The target was phosphoribosyl-ATP pyrophosphatase from Chloroflexota.

Target sequence: MAEVLDQLFATIESRKTNAPAESYTAKLYAAGENEIVKKIGEEAIEVTVAAKGQGDARVVSEMADLIYHAMVLLAARGIAWSAVEEELARRVK

Starting minibinder sequence: MSRYERIRERILAVAREYGSEYEPYALMYFGLSQVLINKPDGEATEEDEEEAVEDAREFIKRLASR

Here is the predicted structure of the unmutated complex.
Amino acid sequence: MAEVLDQLFATIESRKTNAPAESYTAKLYAAGENEIVKKIGEEAIEVTVAAKGQGDARVVSEMADLIYHAMVLLAARGIAWSAVEEELARRVK
Amino acid sequence: MSRYERIRERILAVAREYGSEYEPYALMYFGLSQVLINKPDGEATEEDEEEAVEDAREFIKRLASR
Repeated sequence: MAEVLDQLFATIESRKTNAPAESYTAKLYAAGENEIVKKIGEEAIEVTVAAKGQGDARVVSEMADLIYHAMVLLAARGIAWSAVEEELARRVK
Repeated sequence: MSRYERIRERILAVAREYGSEYEPYALMYFGLSQVLINKPDGEATEEDEEEAVEDAREFIKRLASR
């Protein structure tokens, strides 16, 4: 489980310097932080839309989109995914 | 009408083009627009307004296409 998130984050980070043609992630970095923040806000709204009547599969899809864009923000700022995991670990106990 | 009041009304008008059920999400988007512009009302520009309305239109269009 955590392995897929680590792999996803590593892929997102790699797009900063080694992006294939047509990479969406690379386009987000090029567009800048304001665009990344906009996407986070939009996906958060879409999660609420999905929860209010679009079904569980849509909730999962929109939640995945939100997590992805949140990871892009972290990577853009040079913040490791493990920093978020450590904060969450403090709250679980 | 202040700049942000005009933005709000234009975003709501966009929602109404697709159906009144989209107005609550348009209001959430207006909140996001204010965060993204990040200026006092008197300092928000015509360019800020047009970008916000266009972004909101793209967003609401995506919601309505589902």

All structures and effects on binding were computed, not measured by experiment.

## Candidate 1

L36→V in the binder was predicted to weaken binding greatly. L36, on helix 2, had rested against target K38, and with valine no reliable complex emerged. Valine is also hydrophobic, but it is shorter and less suited to helices, so reach or helix stability may have suffered. The starting design remained the incumbent.

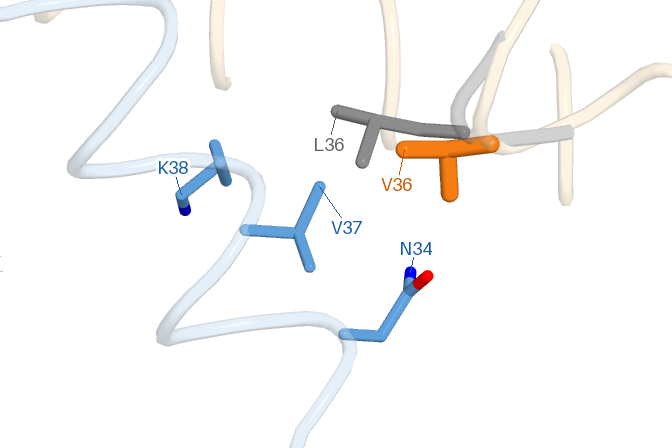
L36→V overlaid on the earlier pose, with the old side chain gray, the new one orange and target N34, V37 and K38 blue. Throughout, dashed lines are the polar contacts of just the one model drawn; a bond that most other predictions lack is treated as absent in the text.

## Candidate 2

Predicted engagement of the target by the M28→G + L36→F + R62→K variant waned sharply. In the incumbent, M28 touched target I45, L36 touched target K38, and R62 formed salt bridges with target E42 and E46. The variant could not be placed with confidence and was dropped, with no single mutation identifiable as the cause.

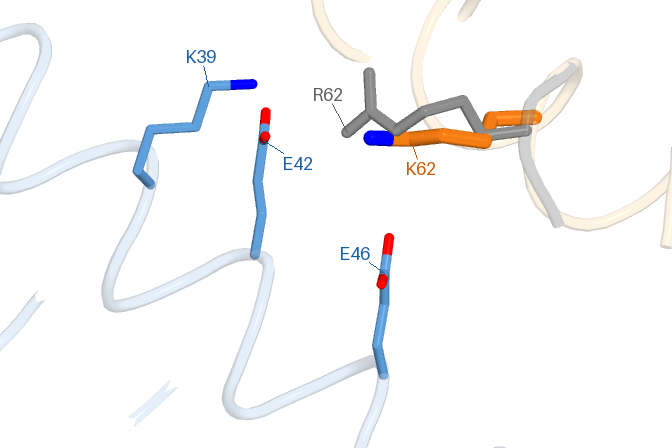
R62→K beside target K39, E42 and E46.

## Candidate 3

For the R66→Q variant, the computed affinity held roughly steady. The binder's terminal arginine had paired with target E46 and E62 but lay near the like charge of target R58. Glutamine hydrogen-bonded to target E46 and Q54, and the backbone of binder L36 gained a hydrogen bond to target N34. These bonds and reduced repulsion plausibly offset the lost salt bridges. The incumbent stayed.

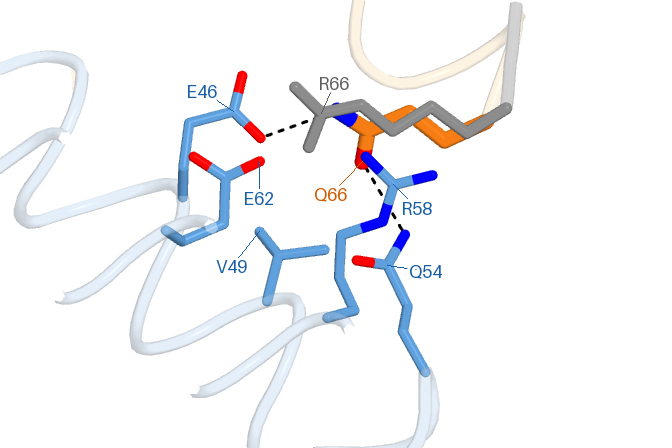
R66→Q among target E46, V49, Q54, R58 and E62.

## Candidate 4

The predicted verdict on L63→V was essentially unchanged binding. L63, on helix 3, had packed against target E46 and V49, whereas valine only grazed them. The position apparently tolerated a smaller hydrophobic side chain, but the incumbent kept leucine.

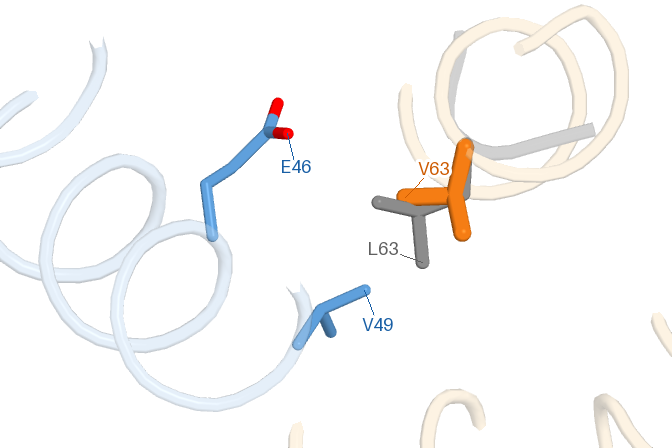
L63→V near target E46 and V49.

## Candidate 5

Q34→L in the binder strengthened modelled binding. Neither side chain at this helix 2 position made lasting contact with the target, although the backbone of binder L36 gained a hydrogen bond to target N34. That bond had brought no net gain in candidate 3, so the benefit may instead have come from a steadier helix. This variant became the incumbent.

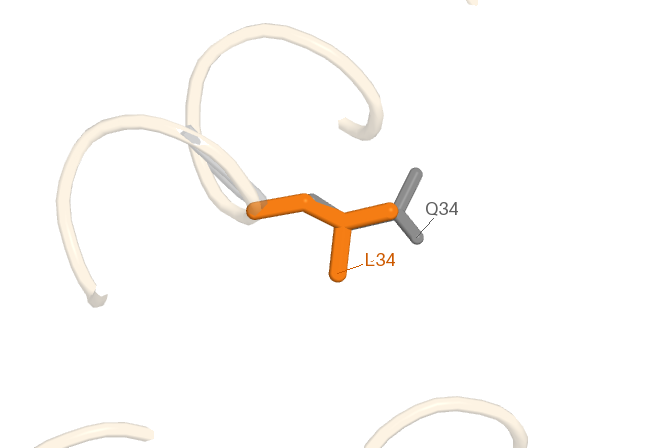
Q34→L, with no target residue close enough to be drawn.

## Candidate 6

Predicted engagement by the A13→E + I37→L + R66→Q variant intensified. Binder positions 13, on helix 1, and 37, on helix 2, had no persistent target contact before or after. Q66 again exchanged salt bridges for hydrogen bonds to target E46 and Q54, removing the charge near target R58. Since R66→Q alone had changed little in the starting design, the contacts did not explain the gain. All three mutations were carried forward.

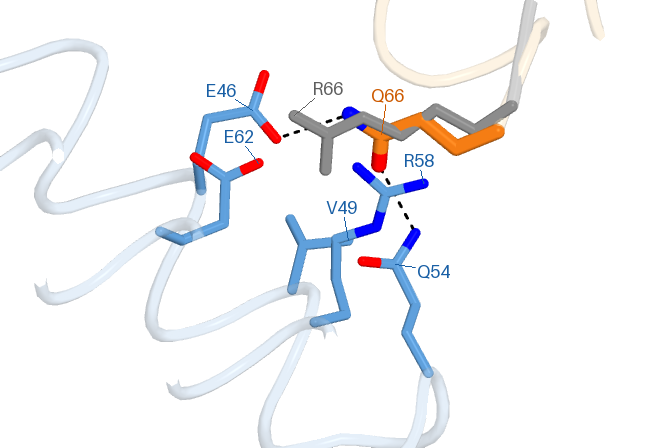
R66→Q with target E46, V49, Q54, R58 and E62.

## Candidate 7

For the M28→I variant, the expected affinity stayed about level. Isoleucine on helix 2 lay against target I45 as methionine had, suggesting that either hydrophobic side chain could cover it. The backbone hydrogen bond from binder L36 to target N34 disappeared at little apparent cost. The incumbent retained M28.

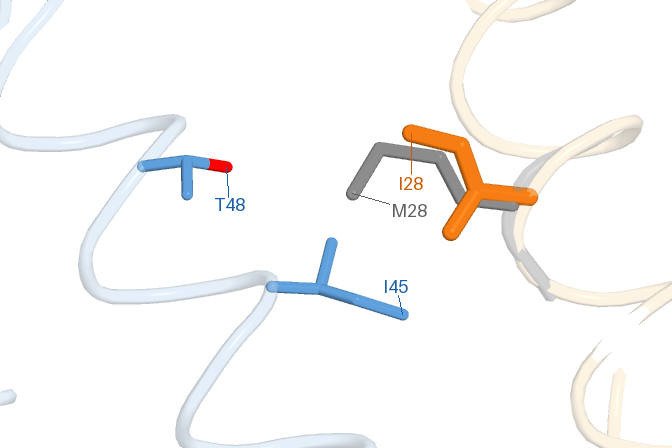
M28→I beside target I45 and T48.

## Candidate 8

The computed verdict on L63→A was greatly reduced binding. The incumbent's L63 met target V49, but alanine made no sustained contact. Target E46 also lost its salt bridge to binder R62 and its hydrogen bond to binder Q66. Given the earlier tolerance of valine, some minimum bulk seemed necessary to seat this end of helix 3. Leucine stayed.

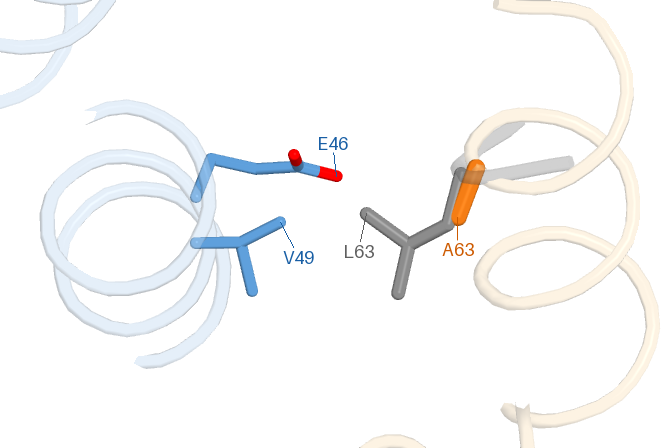
L63→A near target E46 and V49.

## Candidate 9

L36→D in the binder severely weakened predicted binding. Leucine had covered target V37 and K38. Aspartate kept touching K38, formed a salt bridge with it and hydrogen-bonded to target N34, but lost V37 and sat near the negative charge of target E35. Binder Y25, L32 and V35 gained contacts with target I45, E42 and N34, respectively. Repulsion and the cost of stripping water from a carboxylate probably outweighed these additions. The incumbent stood.

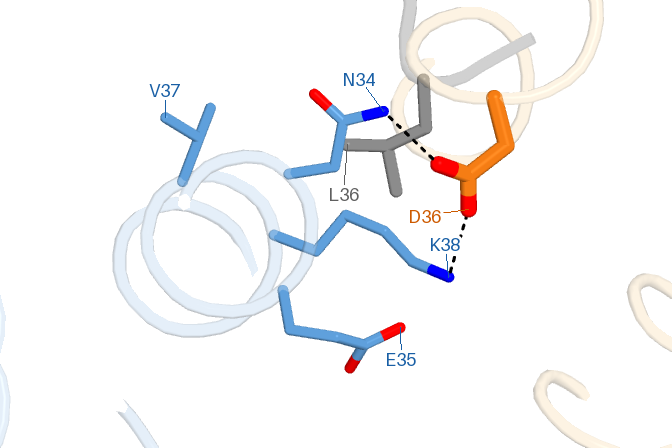
L36→D among target N34, E35, V37 and K38.

## Candidate 10

Modelled engagement by the I11→M + S33→A + Q66→R variant waned. Binder positions 11 and 33 had no stable target contact in either form. Arginine gave up glutamine's hydrogen bonds, restoring both the salt bridges to target E46 and E62 and the like charge near target R58. That repulsion may have contributed, but so may changes within the binder's fold. None of the mutations was kept.

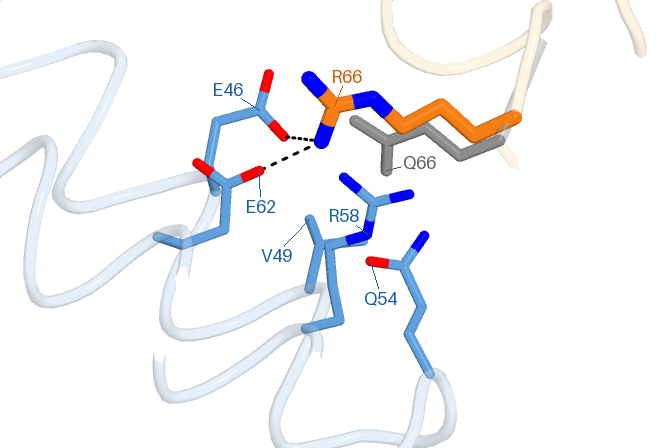
Q66→R with target E46, V49, Q54, R58 and E62.

## Candidate 11

For the F59→L + R62→I + L63→F variant, the predicted affinity declined steeply. On the incumbent's helix 3, F59 spanned target E42, I45 and E46, R62 paired with those same glutamates, and L63 met target V49. The variant yielded no dependable bound structure and was discarded. Altered packing and lost charge pairing were both plausible causes, but could not be separated.

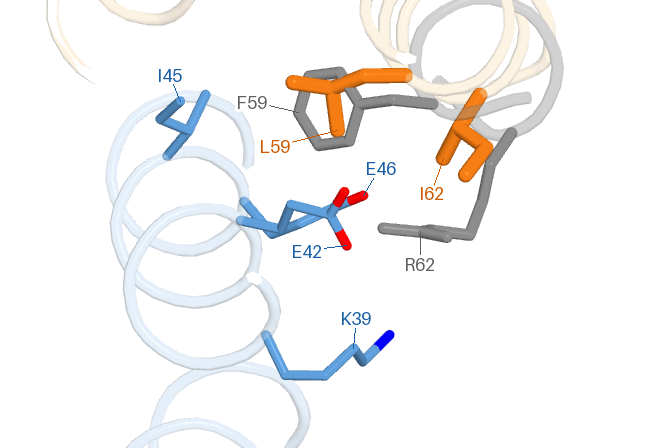
F59→L + R62→I beside target K39, E42, I45 and E46.

## Candidate 12

The modelled verdict on L32→F + L36→M + R62→L was much poorer binding. Binder L32 had lain over target G41, L36 over target V37 and K38, and R62 beside target E42 and E46. The variant's placement was too uncertain to interpret. Phenylalanine might have crowded the close approach to glycine, and leucine could not replace arginine's salt bridges, but neither effect was isolated. The incumbent was retained.

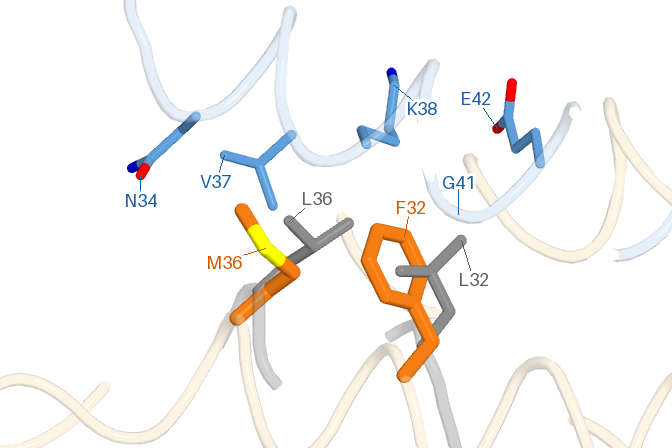
L32→F + L36→M with target N34, V37, K38, G41 and E42.

## Candidate 13

Y25→K in the binder was predicted to strengthen binding. Lysine on helix 2 preserved tyrosine's contact with target V49. Binder L63 shifted from target V49 to E46, and the backbone of binder L36 lost its hydrogen bond to target N34. Lysine's hydrocarbon stem can pack while its charge might suit this glutamate-rich surface, though no new salt bridge appeared to confirm that explanation. This variant became the incumbent.

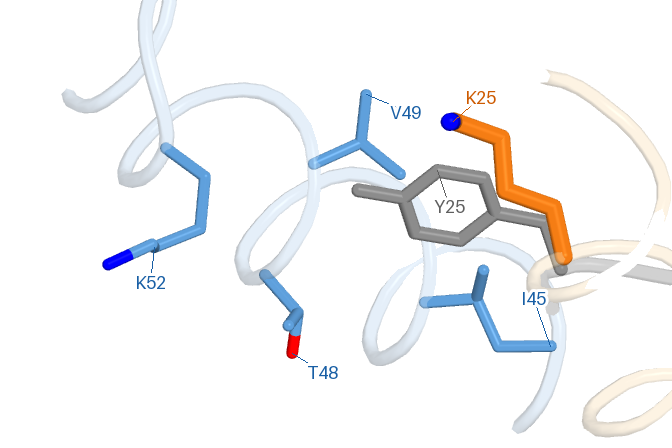
Y25→K near target I45, T48, V49 and K52.

## Candidate 14

Computed engagement by the L36→E variant fell away sharply. Leucine had nestled against target V37 and K38, and glutamate left no credible bound arrangement. As with aspartate, the neighbouring lysine was apparently not enough to make an acidic side chain welcome on this partly nonpolar patch. The incumbent kept L36.

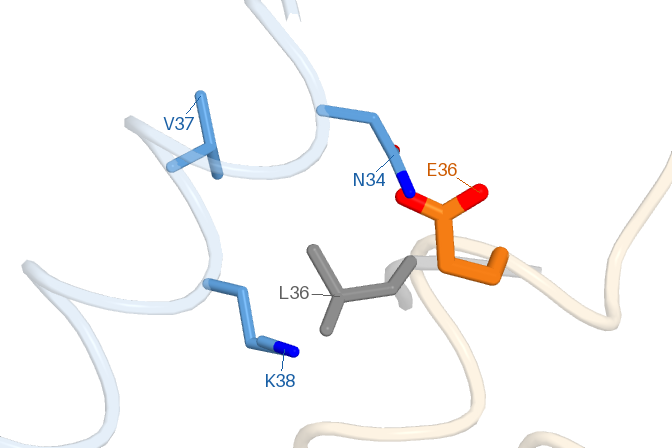
L36→E overlaid on the earlier pose, with target N34, V37 and K38.

## Candidate 15

For the F59→W variant, the predicted affinity held about steady. Tryptophan covered target E42, I45 and E46 as phenylalanine had and added a hydrogen bond to E46, while binder L32 reached target I45. However, target E46 lost its bonds to binder R62 and Q66. Gains and losses seemed to cancel, and F59 stayed.

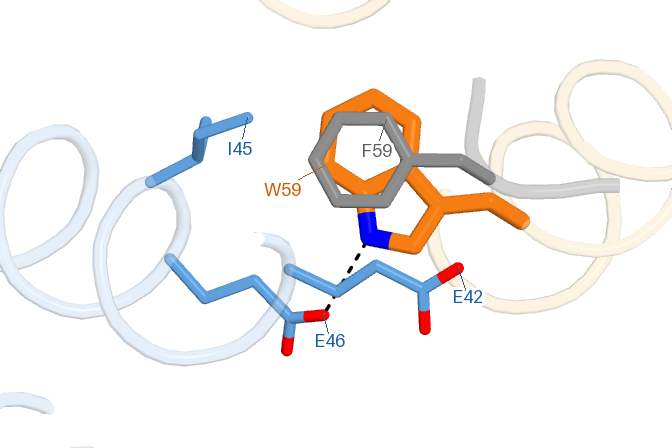
F59→W beside target E42, I45 and E46.

## Candidate 16

The predicted verdict on L32→K was far weaker binding. Leucine had sat against target G41, and the lysine variant could not be positioned reliably. Glycine's lack of a side chain lets helices approach closely, so a charge here probably faced burial without a partner. The incumbent was unchanged.

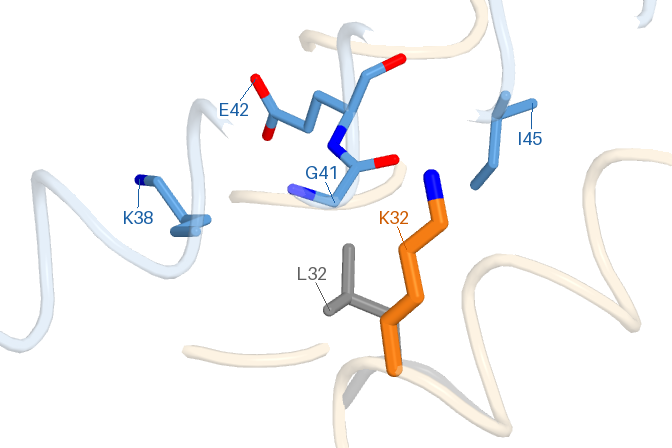
L32→K overlaid on the earlier pose, with target K38, G41, E42 and I45.

## What the target wanted

The best design was candidate 13, carrying A13→E + Y25→K + Q34→L + I37→L + R66→Q. Its interface was modelled with confidence, and its predicted binding was far better than that of the starting design.

Final sequence: MSRYERIRERILEVAREYGSEYEPKALMYFGLSLVLLNKPDGEATEEDEEEAVEDAREFIKRLASQ

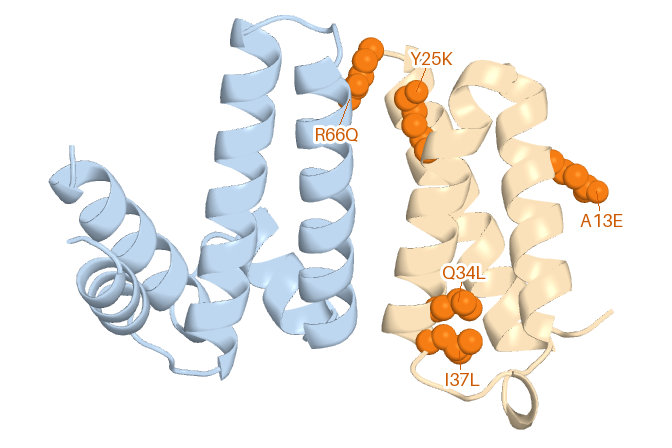
The final complex, with the target pale blue, the binder pale orange and side chains that differ from the start as orange spheres.

On binder helix 2, the predictions favored leucine at 32 over target G41, leucine at 36 against target V37 and K38, and methionine or isoleucine at 28 against target I45. They preferred lysine to tyrosine at 25, beside target V49. Binder Y29 hydrogen-bonded to target E42, and D55 on helix 3 paired with target K38, though neither was varied.

Further along helix 3, the favored designs had an aromatic ring at 59 over target E42, I45 and E46, and a hydrophobic side chain larger than alanine at 63. Arginine at 62 complemented those glutamates, although it was only ever replaced alongside other mutations. Neutral glutamine served at least as well as arginine at the terminus, and leucine at binder position 34 helped without steadily touching the target.

The predictions disfavored lysine at binder position 32, valine or an acidic residue at 36, and alanine at 63. Overall, they rewarded well-fitted hydrophobic packing, and a new salt bridge did not make up for giving it away.